Mutating a minibinder against protein S100

The binder covers a stretch of protein S100 where helices and neighbouring loops present a patch of aliphatic and aromatic side chains, bordered by polar and charged ones. The binder itself is a helical protein of 81 residues.

Target sequence: METPLEKALTTMVTTFHKYSGREGSKLTLSRKELKELIKEELHLGEMKENSIDHLMRSLDKNSDQEIDFKEYSVFLSTLCMAYNDFFLEDSK

Starting binder sequence: SKKQARMLKKLKRAVNRLEKKFEKAEKKGKLDATRVIIKLMALRLFTRKFAKASPKKAKKILKKIERQYKKLDAYIEKHNQ

Predicted complex (target, then binder):
Amino acid sequence: METPLEKALTTMVTTFHKYSGREGSKLTLSRKELKELIKEELHLGEMKENSIDHLMRSLDKNSDQEIDFKEYSVFLSTLCMAYNDFFLEDSK
Amino acid sequence: SKKQARMLKKLKRAVNRLEKKFEKAEKKGKLDATRVIIKLMALRLFTRKFAKASPKKAKKILKKIERQYKKLDAYIEKHNQ
């Protein structure tokens, strides 16, 4: 029986593959695929090109202009941490 | 609610204004751009949550948004001079 947390993990994995399979290597996200993922799945409006460039540089540790699953996972974790800051102040 | 819709528009404009401040500050100095970008993404997420929340929950979410907005604005202003 799948728990809500297990479903969240599965969704993170399937979301990565939904976008990484569109162009180039199916095992990585290109800059375009990362931009599409953020726009479509995170509903955060249109990110500016400069912002995408900064994220790519920060996440792309091997400088191949691609984001592998590990780097994508770190990005999501960092976003979760920023999200959690909203709850920490409320829980006091 | 109609109050939440008006406030949503104000919040969207405020976050966009904060992003413009970030872009100006980024050109001038050493700012952790990735951290600012991620916090802007979190602000936008909570703005959406505010818009969909009940009036009681919306008040709590708005307080959270305002608190985080002020922290980020102060950080950006520090690096804008």

Every structure and outcome here is a computed prediction, and none comes from an experiment. Mutations are always in the binder, and each variant is made from and compared with the parent, the best design so far.

1. Where does a variant with E26->L, A33->V, A42->E and R48->P belong: predicted stronger, weaker or unchanged? In the parent, E26 hydrogen-bonds to target N50 and H54, A33 touches target H54, A42 sits against target A82 and F86, and R48 hydrogen-bonds to the backbone of target H43. It is predicted to be far weaker, and the parent stays. No reliable bound arrangement emerges. A charge against a nonpolar surface and a proline within helix 2 are both plausible causes.

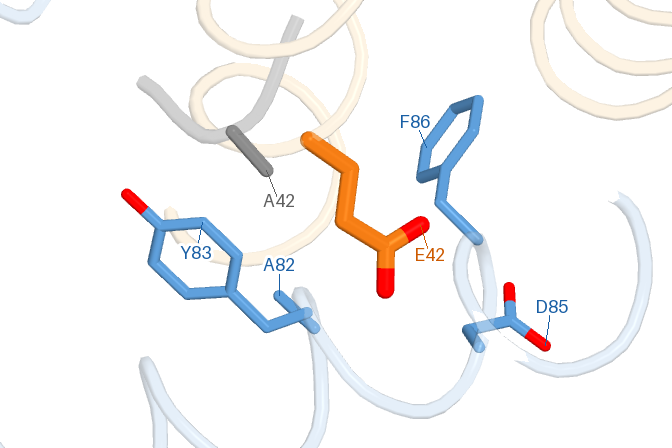
A42->E beside target A82, Y83, D85 and F86, with the old side chain gray, the new one orange and target residues blue. Here and below, any dashes link polar atoms that lie close in one sampled model; the text goes by what most predictions agree on, which may be fewer bonds.

2. What would you expect from T34->E and K49->R, both in helix 2? T34 hydrogen-bonds to target S58, while K49 has no lasting contact. Expect stronger binding, probably, and this variant becomes the parent. E34 keeps the hydrogen bond, R49 rests on target F87, and binder L45 gains target L42 and L79, although binder R48 loses its bond to the target backbone. Wider coverage of the nonpolar patch may explain the gain, but neither mutation can take the credit alone.

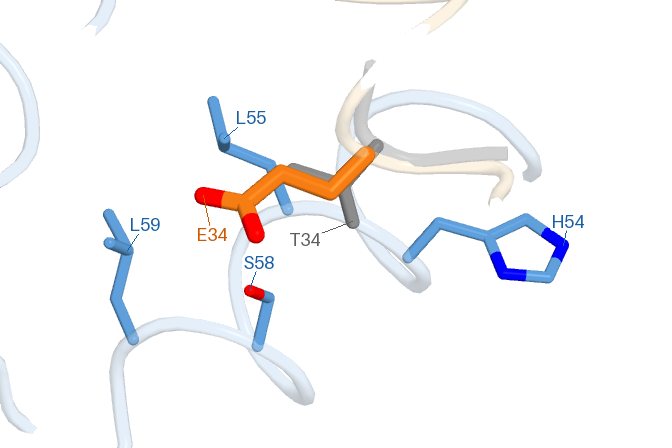
T34->E with target H54, L55, S58 and L59.

3. Suppose E26->S, A33->K, A42->S and R49->E are present: is the modelled binder poorer? E26 bonds to target N50 and H54, while A33, A42 and R49 touch target H54, A82 and F87 respectively. Yes, it is predicted to be poorer, so the mutations are dropped. K33 and S42 keep their partners, but S26 only grazes its own, and both E49 and binder F46 let go of target F87. Lost hydrogen bonds and thinner aromatic contact could each contribute.

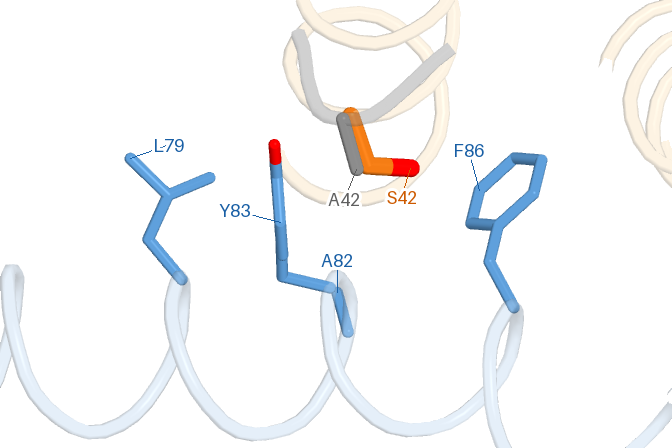
A42->S with target L79, A82, Y83 and F86.

4. Do I38->F, K39->H, M41->V and Q68->Y leave the target more firmly bound in the prediction? Binder I38 lies against target F75, T78 and L79, and M41 against target I38, L44 and F75. K39 forms a salt bridge with target D85, and Q68 touches target D85 and F86. No, the computed hold is far less firm, and the parent stays. All the new side chains reach the target, but the bridge to D85 is gone and V41 misses target I38 and F75. Redistributing bulk at the centre of the interface may spoil the fit.

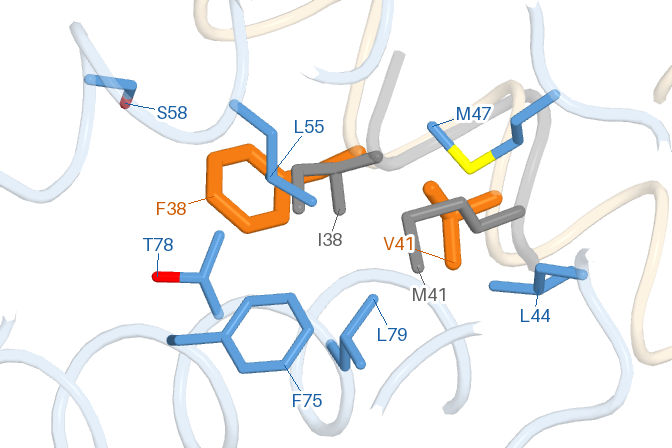
I38->F and M41->V among target L44, M47, L55, F75, T78 and L79.

5. Do E19->K, I37->E, M41->E and R48->H reduce predicted affinity? E19 touches target K48, I37 meets target S51 and H54, M41 nestles among target I38, L44 and F75, and R48 leans on target H43. Yes, computed affinity falls sharply, and the variant is set aside. The binder cannot be placed with confidence. Burying glutamate where methionine fills a hydrophobic pocket is a likely cost, though the other mutations may add to it.

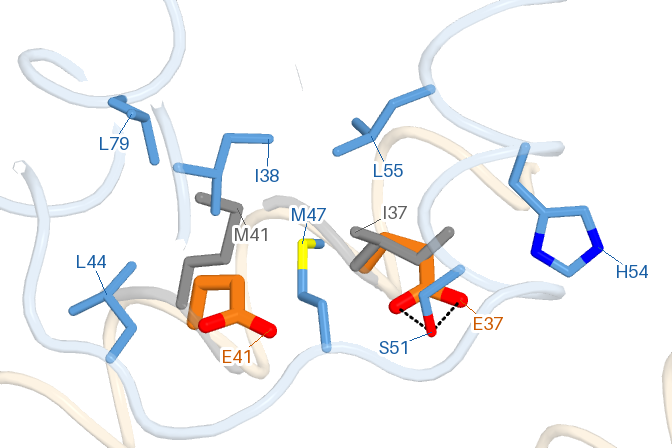
M41->E and I37->E with target I38, L44, M47, S51 and H54.

6. Which bin fits F46->L with Q68->I: predicted stronger, weaker or no change? F46 in helix 2 contacts target Y83, F86 and F87, and Q68 in helix 3 contacts target D85 and F86. The prediction is a much weaker binder, so the parent stays. L46 loses target F87, I68 loses target D85, and the salt bridge from binder K39 disappears. Leucine may be too small to span the aromatic cluster, while isoleucine offers nothing polar to the aspartate.

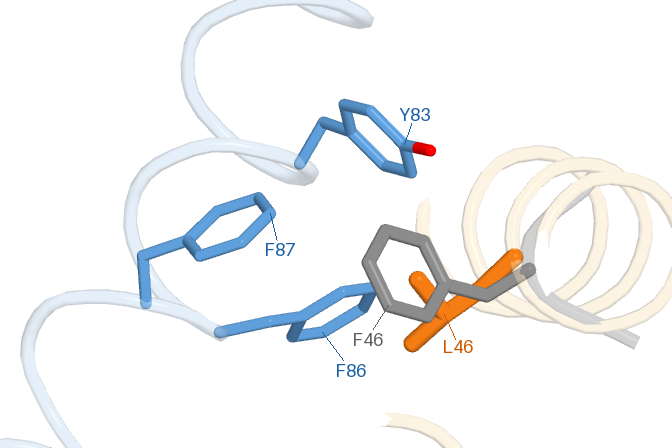
F46->L facing target Y83, F86 and F87.

7. What should we expect from E19->F, E34->Y, I38->H and Q68->L? E19 touches target K48, E34 bonds to target S58, binder I38 covers target F75, T78 and L79, and Q68 meets target D85 and F86. Expect much weaker binding, most likely, and none of these is kept. The binder shifts on the target, with Y34 spreading over target L55, S58, L59 and T78 while F19 and L68 find no steady partner. H38 brings a polar ring to a largely nonpolar spot, which may be part of the cost.

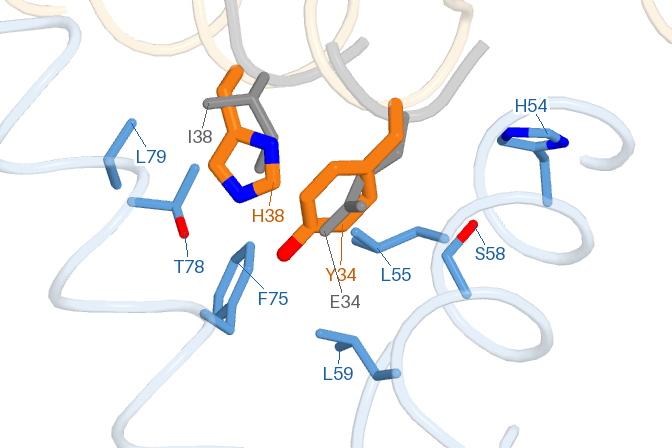
I38->H and E34->Y with target L55, S58, L59, F75, T78 and L79.

8. With E26->L and L43->F in place, is the binder predicted to be poorer? E26 in helix 1 hydrogen-bonds to target N50 and H54, and L43 in helix 2 touches target F86. No, it is modelled as about as good as before, and the parent stays. L26 rests on target H54 without the hydrogen bonds, and F43 still meets target F86. New packing nearby, including binder M41 on target M47, may offset the loss.

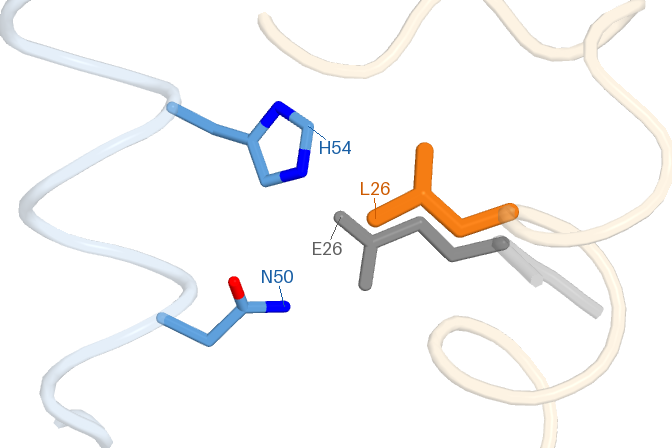
E26->L beside target N50 and H54.

9. Is the target predicted to be held more firmly after L43->M, which replaces a leucine lying against target F86? Yes, more firmly by the computation, and this variant becomes the parent. M43 touches the same ring, now joined by binder K39. Binder E19 gains hydrogen bonds to target S51 and the backbone of target K48, while binder E23 loses its salt bridge to that lysine. Flexible, unbranched methionine may let the helices settle more comfortably on the target.

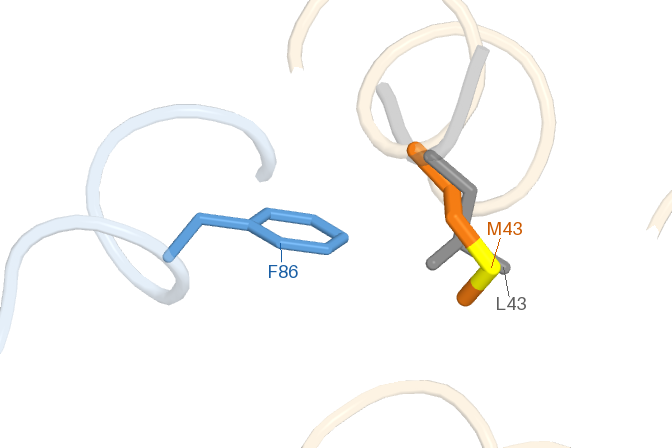
L43->M next to target F86.

10. Do E26->L and M43->Y lower the modelled affinity? E26 bonds to target N50 and H54, and M43 touches target F86. Yes, predicted affinity drops a long way, and the parent stays. L26 and Y43 still meet target H54 and F86, but the hydrogen bonds from binder positions 26 and 19 are lost. Since E26->L is tolerated alongside phenylalanine in variant 8, suspicion falls on exchanging methionine for the bulkier, more polar tyrosine, though that mutation is not tested alone.

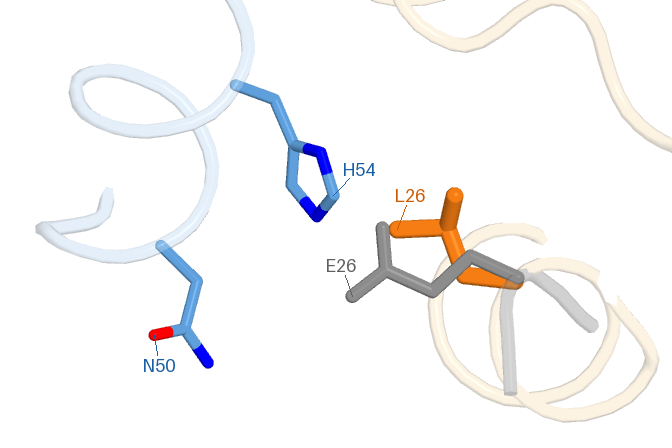
E26->L with target N50 and H54.

11. Does K12->R, at a helix 1 lysine that only brushes target E46, sort as predicted stronger, weaker or unchanged? Computed binding is essentially unchanged, and the parent keeps K12. The arginine does form a salt bridge with target E46. Such a pair at the edge of an interface may gain little over the contacts both charges already make with water.

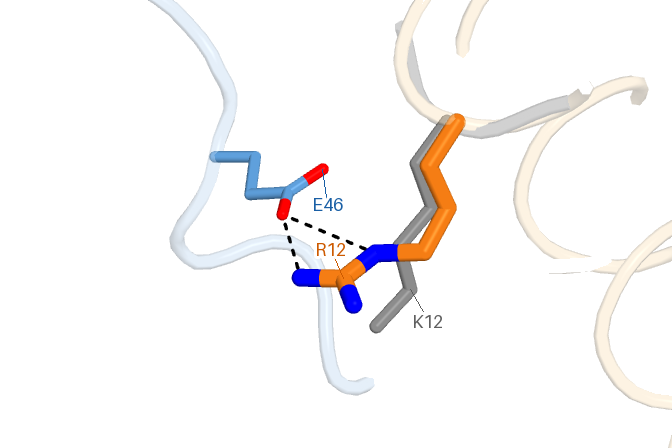
K12->R near target E46.

12. What would you expect of E19->R? This helix 1 glutamate lies against target K48 and hydrogen-bonds to its backbone and to target S51. Expect weaker binding, probably, so E19 stays. R19 still touches target K48, but it gives up the hydrogen bonds and brings a positive charge close to the lysine. Repulsion and the missing bonds are the likely reasons.

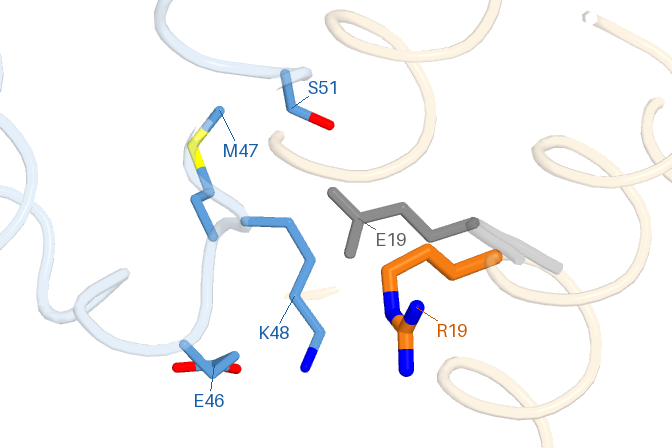
E19->R with target E46, M47, K48 and S51.

13. Suppose helix 2 carries R44->N and R48->H: does that make a poorer binder in the prediction? R44 lies on target L44 and pairs with target E46, while R48 touches and hydrogen-bonds to target H43. Yes, a far poorer one is predicted, and both arginines are retained. N44 merely skims target H43, and H48 touches it without a hydrogen bond. The shorter side chains probably lack the reach and charge to secure this target loop.

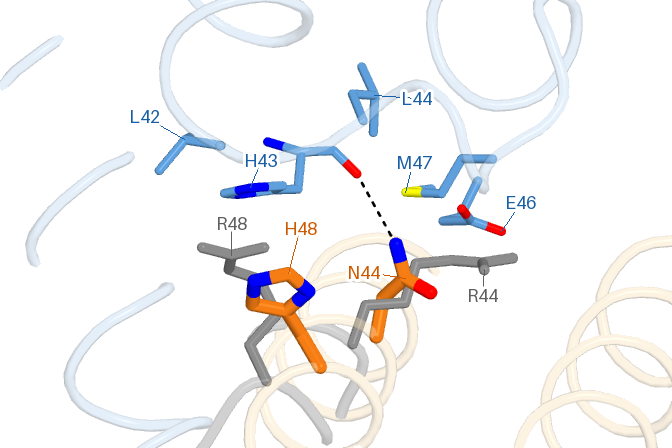
R44->N and R48->H along target L42, H43, L44, E46 and M47.

14. Might E34->T with F46->L give a firmer modelled hold than the parent has? E34 touches target S58, and F46 spans target Y83, F86 and F87. No, the predicted hold is much less firm, and the parent stays. T34 hydrogen-bonds to target S58, but L46 again misses target F87. The resemblance to variant 6 suggests that the aromatic ring matters, although undoing the earlier mutation at position 34 may also cost something.

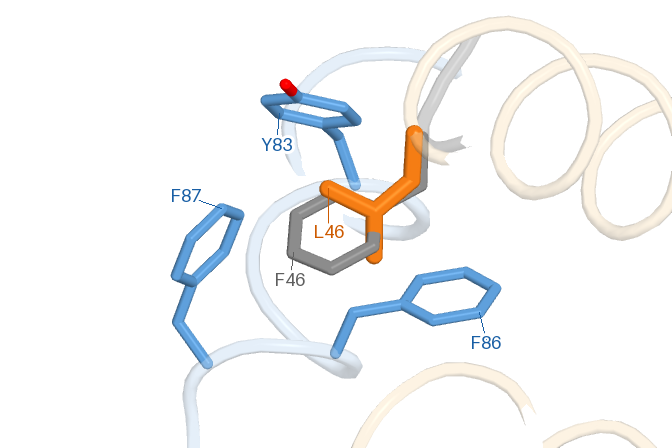
F46->L with target Y83, F86 and F87.

15. Does R48->I alone reduce computed affinity? The arginine lies against target H43 and hydrogen-bonds to it. Yes, predicted affinity decreases greatly, and R48 stays. I48 touches the histidine but its side chain cannot hydrogen-bond, and the salt bridge from binder R44 to target E46 also vanishes. A long polar side chain here seems to steady the contacts along the loop, in keeping with the other replacements at this position.

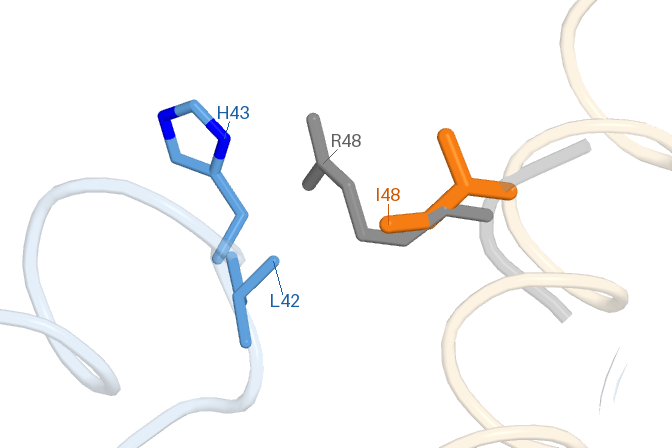
R48->I beside target L42 and H43.

16. Into which bin does R49->L fall: predicted stronger, weaker or no change? R49 rests on target Y83 and F87. The prediction is no real change, so the parent keeps its arginine. L49 holds on to target F87. This suggests that the position contributes mainly by packing and does not need a positive charge, which also fits the glutamate of variant 3 losing that ring.

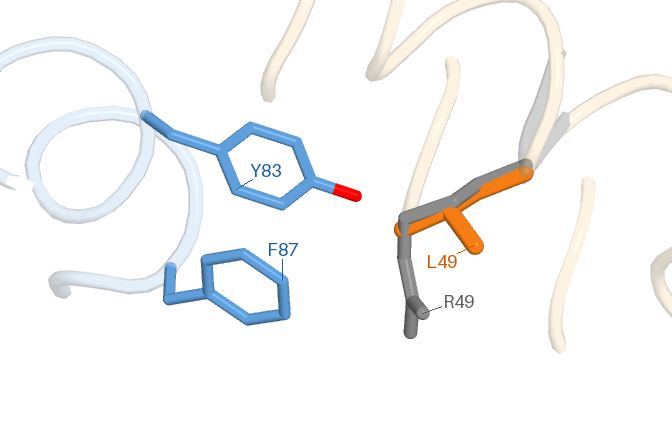
R49->L against target Y83 and F87.

17. What is to be expected from F22->H, where a helix 1 phenylalanine makes only glancing contact with target N50, S51 and H54? Expect weaker binding, most likely, and F22 is retained. H22 has no steady partner, and binder I38 trades target F75 for target L55. These small changes do not clearly explain the result, though the phenylalanine may help position the binder's own helices.

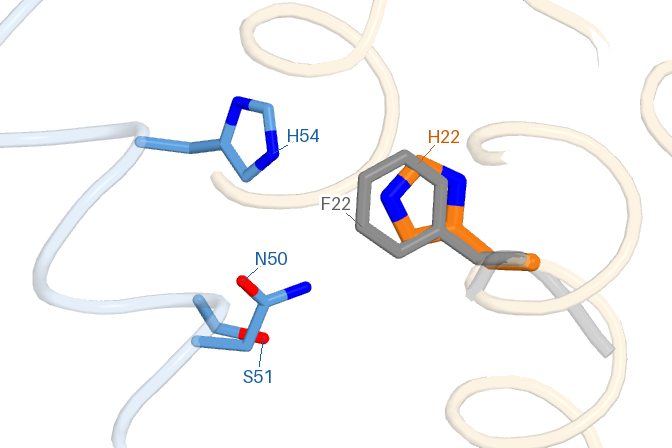
F22->H near target N50, S51 and H54.

18. If K20->D, I37->V, K63->R and K64->R are present, is the predicted binder poorer? K20 touches target K48, I37 meets target S51 and H54, K63 has no regular partner, and K64 pairs with target E89. No, it is predicted to be better, and the mutations are kept. D20 forms a salt bridge with target K48, while R64 keeps target E89 and adds packing and a backbone hydrogen bond at target F87. V37 retains only target S51, and R63 makes no steady contact. Charge matching at 20 and longer reach at 64 are plausible reasons, but neither is isolated.

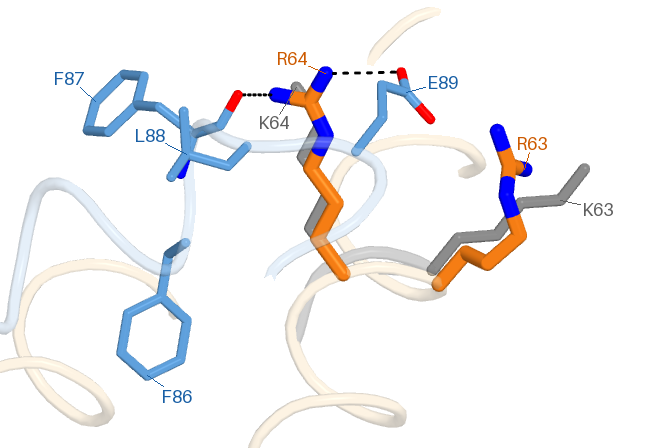
K64->R and K63->R with target F86, F87, L88 and E89.

The best design overall is variant 18, which carries K20->D, T34->E, I37->V, L43->M, K49->R, K63->R and K64->R. It is predicted to bind far better than the starting design, with a confidently modelled interface.

Final binder sequence: SKKQARMLKKLKRAVNRLEDKFEKAEKKGKLDAERVVIKLMAMRLFTRRFAKASPKKAKKILRRIERQYKKLDAYIEKHNQ

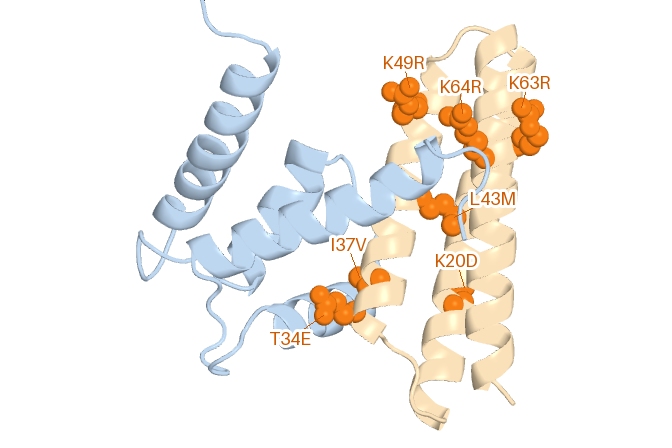
The whole final complex, with the target pale blue, the binder pale orange and side chains that differ from the start as orange spheres.

What does this target want from a binder? The predictions favor a hydrophobic face on helix 2. Binder I38 covers target F75, T78 and L79, M41 reaches into the pocket around target L44, M47 and F75, and small A42 and aliphatic L45 fill in beside them. At target Y83, F86 and F87, the favored set is aromatic F46, flexible M43, and a side chain at 49 that can pack, whether arginine or leucine. Of these positions, only 43 and 49 are tested singly.

Around that face, the predictions favor matched polar partners: acidic binder residues at 19 and 20 near target K48, arginines at 44 and 48 for target E46 and H43, K39 and Q68 by target D85, and R64 by target F87 and E89. They also favor keeping binder F22, though it lies at the margin. They argue against a positive charge at 19 and a shorter side chain at 48. With less certainty, because the mutations come in groups, they also argue against polar or charged residues at 38, 41 and 42, tyrosine at 43, and leucine in place of the ring at 46.